The target is mouse FYVE, RhoGEF and PH domain-containing protein 5 (Fgd5).

Target sequence: RALVIAQELLSSEKAYVQMLQHLSLDFHGAVLRALENVEQEGREPLAQEELRQGLRELPAICDLHQGILESLEQRLGDCGEGQPQVADIFLAREQEFEHHAAHILQFDRYLGLLAESCLLSPRLATTVREFEQSSQGGGQSMKHRMLRVVQRLFQYQVLLTDYLNNLCPDSAEYDNTQSALTLISKVTDRANES

Starting nanobody sequence: QLQLVETGGGLVKPGGSLRLSCVVSGFTFSHYWMAWVRQAPGKELEWVSSISEGGSHTYYEDSVKGRFTISTDNAKNTLYLQMSSLKPEDTAVYYCARESVNMRSAEEWFDHWGQGTQVTVSS

The two are predicted to dock like this:
């Protein structure tokens, strides 16, 4: 039923936010500290400032999904046995999703900059390796982990399609879910064109 | 009865080529991201390549980029990995996997796996 699928959206959003928090708070912070030590020593690799700017995109993505999670928790915590109403959570964030696509367009370049910077900085390479070996990562490469940032939008398409198929077609939530799918599809199409 | 069945592994000399296939049943193949993951003897699982739903975008681990090509045939529900310029360090069991839609924990990167197919690169 629709409520079960909405609860899956909530639980998977919780897991996604935990991953983003690990990337944006722990990894991003550790990388910035390692880069700051290099600057203090008077060495300035060409890619360090651009890498720093690119890594700042992760907090913005994390903030977006934190808001989605909080809204989902409120809506589904208050939803008795009635039909859930979650589609407008996505519709309210159209500008933020479009901004998210802009970050996706630069994603491959930032991964390249990180790899190049690791060759030039043993401290940074150690930081990345230690992060990759953490329990949160399960041994997956940094590239695959960063790719998960992009994948959530596609996962929404799967989940919202299943949700739509279990809604009453003449309900407002059905119409709103169709609109949310159109929004997500537009954003994913723009990201794929880069 | 969700199934992923890999074929195409074998013994090949360095510089050689193989094509792995994964036939999928029990779900709508084109709606999910699919991946190849490998495990060398005594090593941990290593992500190799992913392909987005419908086959529109491909992604590769740096060590295989330019040598391996992931692709799909949606009409046959089949995922492929074309491997060329093979090296001894590519020796591993290669698994077809579906990328998880529900990440209930940080360790649930893939929710369904095939049985694996052995690739051995040796002179």
């Amino acid at each position: 039923r629709a409520l079960v699928i909405a609860q899956e959206l909530l639980s998977s959003e919780k897991a996604y936010v935990q991953m983003l928090q690990h990337l944006s708070l722990d990894f991003h912070g550790a990388v910035l500290r390692a880069l700051e030590n290099v600057e203090q020593e008077g060495r300035e690799p060409l890619a360090q400032e651009e890498l720093r700017q690119g890594l700042r995109e992760l907090p913005a993505i994390c903030d977006l999904h934190q808001g989605i999670l909080e809204s989902l928790e409120q809506r589904l915590g208050d939803c008795g046995e009635g039909q859930p109403q979650v589609a407008d959570i996505f519709l309210a964030r159209e500008q933020e999703f479009e901004h998210h696509a802009a970050h996706i367009l630069q994603f491959d370049r930032y991964l390249g900059l990180l790899a190049e910077s690791c060759l030039l900085s043993p401290r940074l390479a150690t930081t990345v390796r230690e992060f990759e070996q953490s329990s949160q990562g399960g041994g997956q490469s940094m590239k695959h982990r960063m790719l998960r940032v992009v994948q959530r939008l596609f996962q929404y398409q799967v989940l919202l399609t299943d949700y739509l198929n279990n809604l009453c077609p003449d309900s407002a939530e059905y119409d709103n879910t169709q609109s949310a799918l159109t929004l997500i599809s537009k954003v994913t199409d723009r990201a794929n064109e880069s | 009865q969700l199934q992923l069945v890999e074929t195409g592994g074998g013994l090949v000399k360095p510089g050689g080529s193989l094509r792995l296939s994964c036939v999928v049943s029990g779900f709508t193949f084109s709606h999910y991201w699919m991946a190849w993951v490998r495990q060398a003897p005594g090593k941990e699982l290593e992500w190799v390549s992913s392909i987005s739903e419908g086959g529109s975008h491909t992604y590769y681990e740096d060590s295989v980029k330019g040598r391996f090509t992931i692709s799909t045939d949606n009409a046959k529900n089949t995922l492929y990995l074309q491997m060329s310029s093979l090296k001894p360090e590519d020796t591993a069991v290669y698994y077809c996997a579906r990328e998880s839609v529900n990440m209930r924990s940080a360790e649930e990167w893939f929710d369904h796996w095939g049985q694996g197919t052995q690739v051995t690169v040796s002179s």

All structures and binding outcomes described here are computed rather than measured.

## Mutant 1: position 107

The first edit is E to W at position 107 of the binder (numbered sequentially), in CDR3. The mutant is predicted to bind about as well as the starting design, which remains the incumbent, or best design so far. E107 only grazes target S135, whereas the large indole reaches target M19, H22 and Q136. Losses elsewhere, including a hydrogen bond from binder H57 to target N192, may offset this packing.

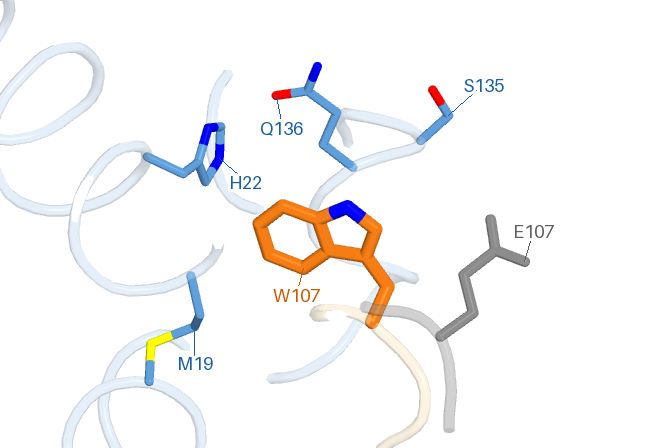
E to W at position 107, with the old side chain gray, the new one orange, and target M19, H22, S135 and Q136 blue. Here and below, any dashes link polar atoms that lie close in one sampled model; the text follows the consensus of the predictions, so the two can differ.

## Mutant 2: position 107

All told, E to L at position 107 makes little difference to predicted binding, and the incumbent stays. Leucine lies against target Q136 and G137, and binder N102 gains a hydrogen bond to target E8. However, binder M103 leaves target Y16, so the changes may cancel.

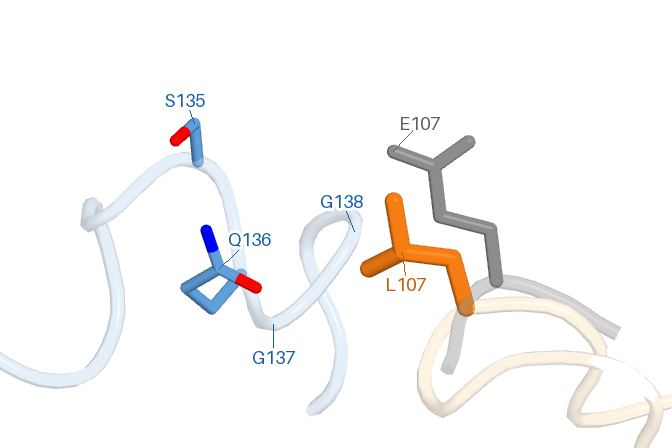
E to L at position 107, beside target S135, Q136, G137 and G138.

## Mutant 3: position 107

Following the edit E to F at position 107, predicted binding is enhanced, and this mutant becomes the incumbent. The ring rests on target loop residues Q136 and G137. Leucine reaches the same pair, so these contacts alone do not explain the gain. Phenylalanine may seat the rest of CDR3 better: binder V101, M103 and A106 now meet target V158, A15 and M19, respectively, although binder E99 loses its salt bridge to target R148.

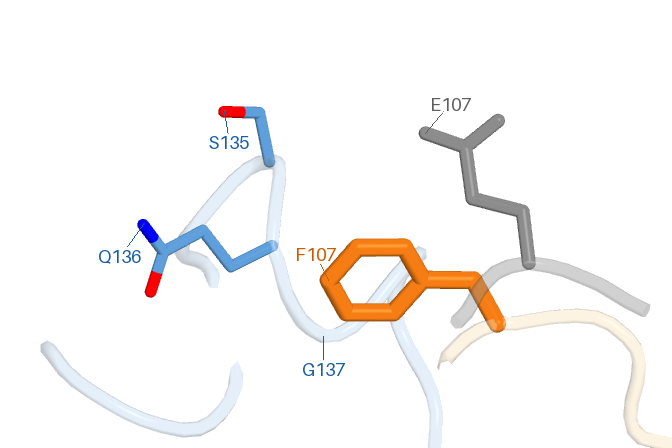
E to F at position 107, beside target S135, Q136 and G137.

## Mutant 4: positions 102 and 109

Two CDR3 edits, N to L at position 102 and W to K at position 109, give a far weaker predicted binder, and neither is kept. In the incumbent, N102 hydrogen-bonds to target E8, while W109 lies against target Q140, H144, R145 and R148. The mutant cannot be placed reliably on the target. Lysine plausibly suits this arginine-rich patch poorly, but the effects of the two edits cannot be separated.

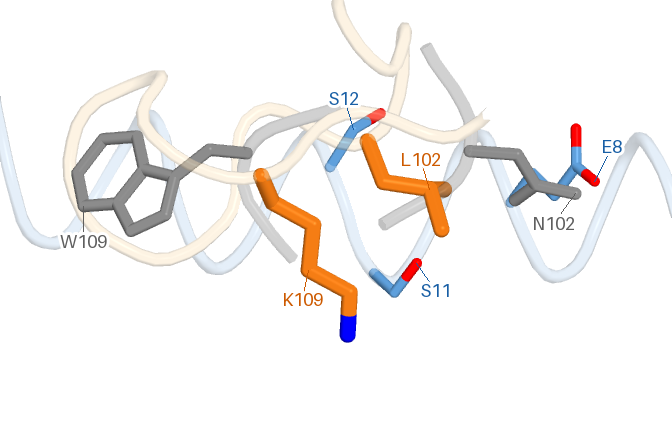
N to L at position 102 and W to K at position 109, with the old binder overlaid on the new pose and target E8, S11 and S12 drawn.

## Mutant 5: positions 53 and 109

With E to M at position 53, in CDR2, and W to S at position 109, the nanobody is predicted to bind more weakly, so the incumbent stands. Methionine touches target F154 as glutamate does. Serine keeps the backbone hydrogen bond to target R148 and adds a bond to target Q140, but gives up tryptophan's broad packing. That loss is a likely cause, though the methionine may contribute.

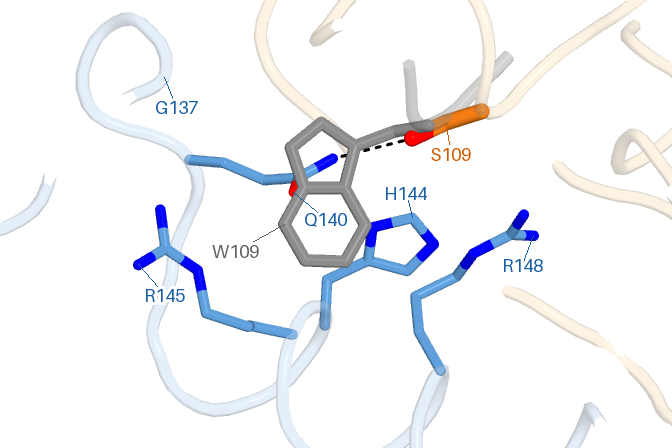
W to S at position 109, among target G137, Q140, H144, R145 and R148.

## Mutant 6: positions 106 and 109

After A to E at position 106 and W to Y at position 109, both in CDR3, computed binding improves, and both edits carry forward. E106 retains alanine's packing against target Q18 and M19 while adding hydrogen bonds to target H22 and the M19 backbone. Tyrosine preserves tryptophan's contacts, and binder E99 regains its salt bridge to target R148. Neither edit can be credited alone, but a smaller aromatic ring appears sufficient at 109.

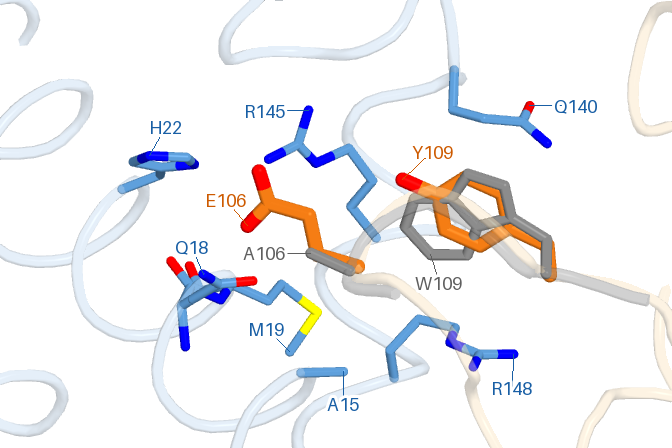
A to E at position 106 and W to Y at position 109, with target Q18, M19, H22, Q140, R145 and R148.

## Mutant 7: position 31

Built from the incumbent, the mutant with H to K at position 31, in CDR1, is predicted to be neither a stronger nor a weaker binder and is set aside. Both side chains merely brush target V158, so lysine seems to find no partner for its charge. Elsewhere, binder E99 trades its salt bridge with target R148 for a hydrogen bond to target Q151.

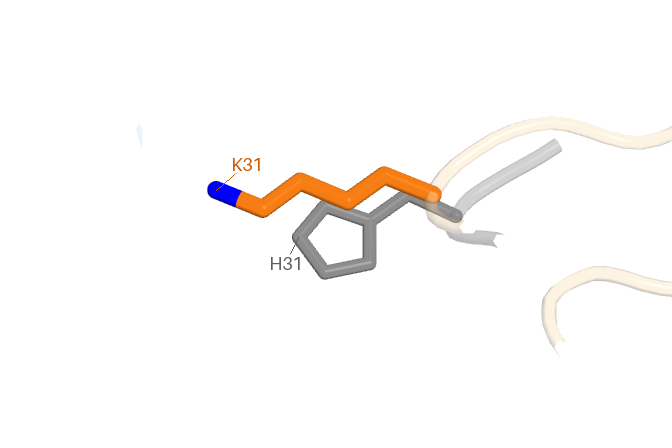
H to K at position 31, with no target residue near enough to draw.

## Mutant 8: position 31

Overall, the mutant with H to Q at position 31 is expected to bind much like the incumbent, which is retained. Neutral glutamine also only skims target V158. The position probably tolerates this exchange because it lies at the rim of the interface.

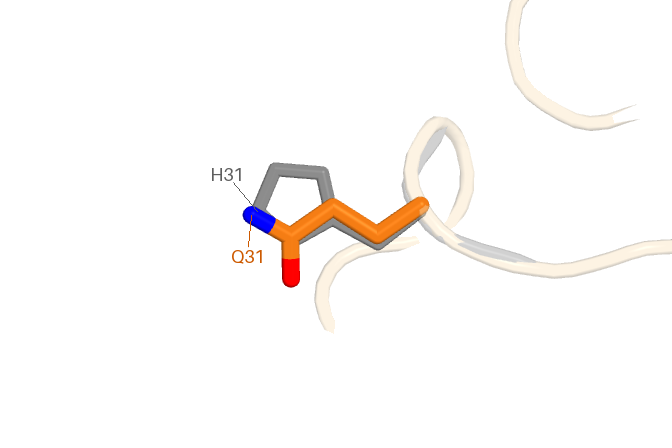
H to Q at position 31, with no target residue in drawing range.

## Mutant 9: position 110

Following F to T at position 110, in CDR3, predicted binding falls sharply, and the edit is dropped. F110 rests against target H144 in the incumbent, while the mutant has no dependable modelled arrangement. A small polar side chain may fail both to cover that histidine and to support the base of CDR3.

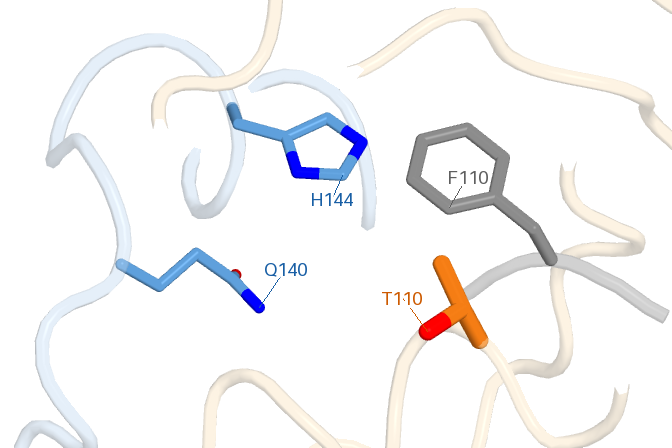
F to T at position 110, near target Q140 and H144.

## Mutant 10: position 31

The edit H to R at position 31 yields a slightly stronger predicted binder, which becomes the incumbent. Like histidine, lysine and glutamine, arginine hardly reaches target V158. No new contact appears, and binder Y109 loses its packing against target R145, so the contacts leave this small gain unexplained.

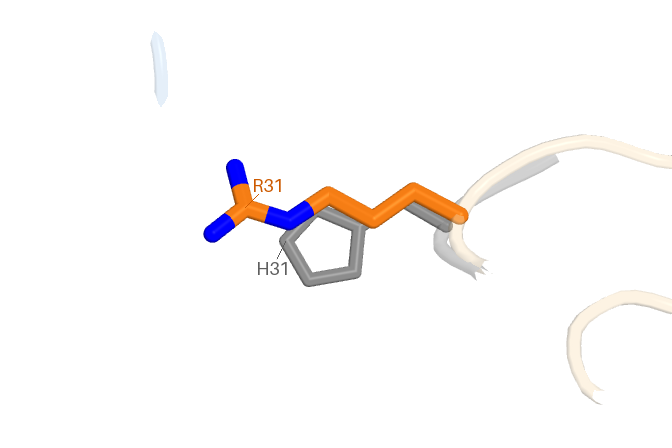
H to R at position 31, with no target residue close enough to show.

## Mutant 11: position 53

On balance, the mutant with E to Y at position 53 is predicted to bind more weakly and is not kept. Tyrosine maintains the contact with target F154 and adds a hydrogen bond to target Q157, while binder S52 and S56 gain bonds to target N192. Binder M103 does lose target A15, but the contacts offer no clear cause. Extra hydrogen bonds need not make a better design.

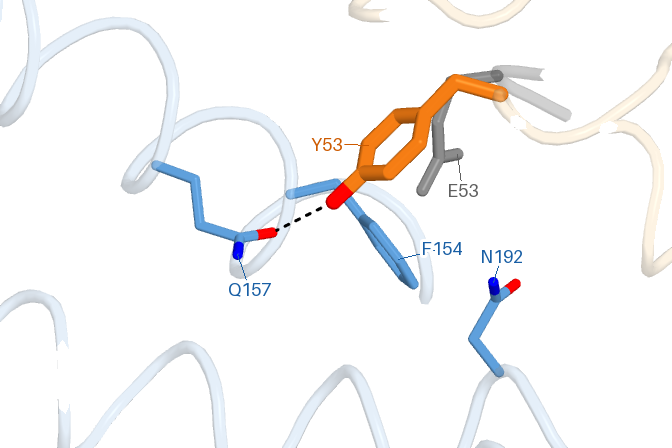
E to Y at position 53, with target F154, Q157 and N192.

## Mutant 12: position 53

After E to P at position 53, modelled binding is enhanced, giving a new incumbent. Proline touches target F154, as glutamate, methionine and tyrosine all do, so its advantage probably lies elsewhere. Its ring restricts the backbone and may hold CDR2 in a useful shape, consistent with a hydrogen bond gained between binder H57 and the backbone of target N192.

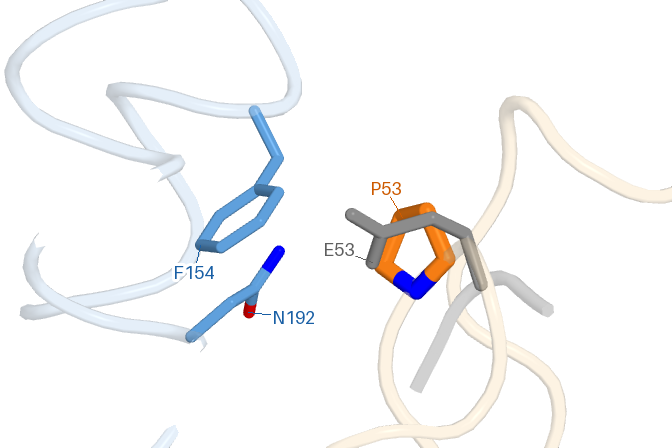
E to P at position 53, with target F154 and N192.

## Mutant 13: position 33

Changing W to Q at position 33, in CDR1, produces a far weaker predicted binder, and the incumbent holds. Tryptophan spans target L147, Q151 and F154. Glutamine hydrogen-bonds to Q151 but abandons both hydrophobic partners, and the nanobody shifts. A new salt bridge from binder R31 to target E8 apparently cannot replace the lost nonpolar packing.

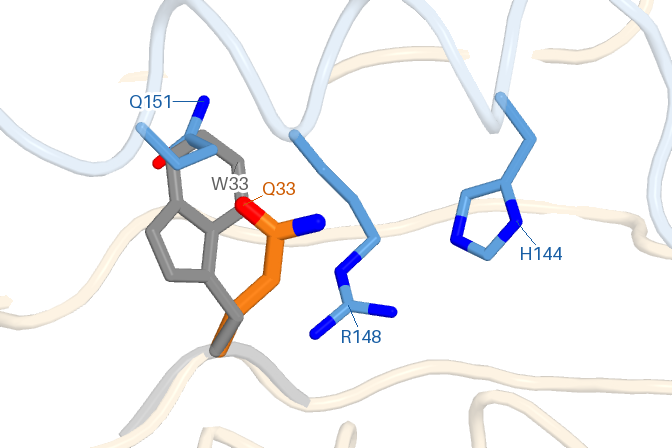
W to Q at position 33, with the old binder overlaid on the new pose and target H144, R148 and Q151 drawn.

## Mutant 14: position 105

All told, the mutant with S to W at position 105, in CDR3, is predicted to bind slightly more strongly and becomes the incumbent. Serine scarcely meets target A15, whereas tryptophan lies against target H22 and S134 and hydrogen-bonds to H22. The nanobody shifts, bringing its S52 and H57 onto target F154 but breaking the bonds from H57 to the target backbone at A191 and N192. This exchange may explain why the gain is small.

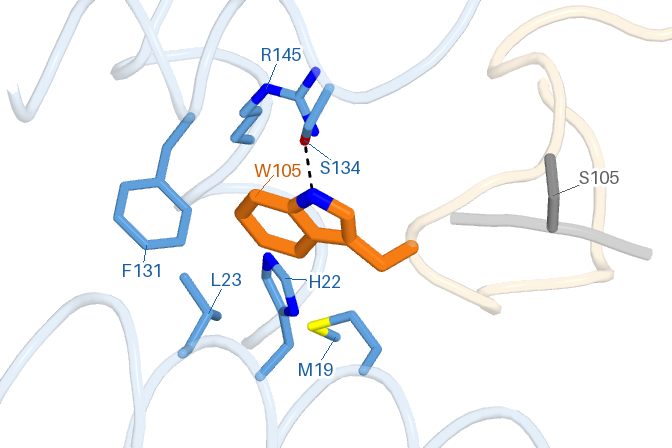
S to W at position 105, with the old binder overlaid on the new pose and target M19, H22, L23, F131, S134 and R145 drawn.

## What the predictions favor

The best design overall is mutant 14: QLQLVETGGGLVKPGGSLRLSCVVSGFTFSRYWMAWVRQAPGKELEWVSSISPGGSHTYYEDSVKGRFTISTDNAKNTLYLQMSSLKPEDTAVYYCARESVNMRWEFEYFDHWGQGTQVTVSS

It carries H to R at position 31, E to P at 53, S to W at 105, A to E at 106, E to F at 107 and W to Y at 109. Its interface is modelled with confidence, and its predicted binding is far better than that of the start.

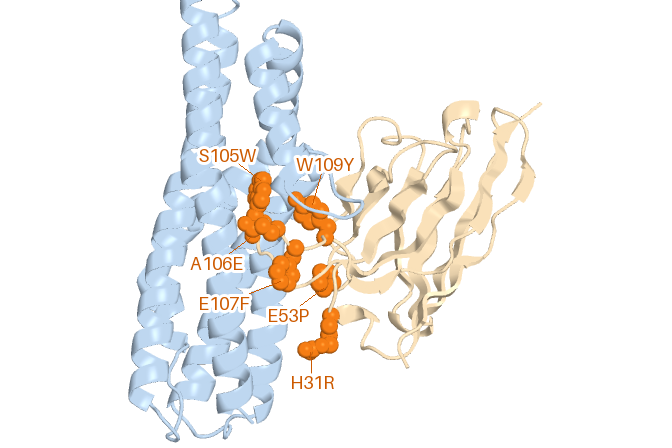
The final complex, with the target pale blue, the binder pale orange and the side chains that differ from the start as orange spheres.

The predictions favor an aromatic core: binder W33 against target L147, Q151 and F154, and binder F110 and an aromatic residue at 109 against target H144. Complementary charges surround it in the final model, where binder E99, D62 and R31 pair with target R148, K143 and D162, respectively, although no edit isolates these bridges.

Around this core, they favor proline at binder position 53, phenylalanine at 107 and, slightly, arginine at 31 and tryptophan at 105. Glutamate at 106 is supported only together with Y109, and neither E106 nor binder F107 remains a notable contact after the last shift. The changes to avoid are tyrosine at 53 and, above all, small or flexible polar side chains in place of the aromatics at 33, 110 and probably 109.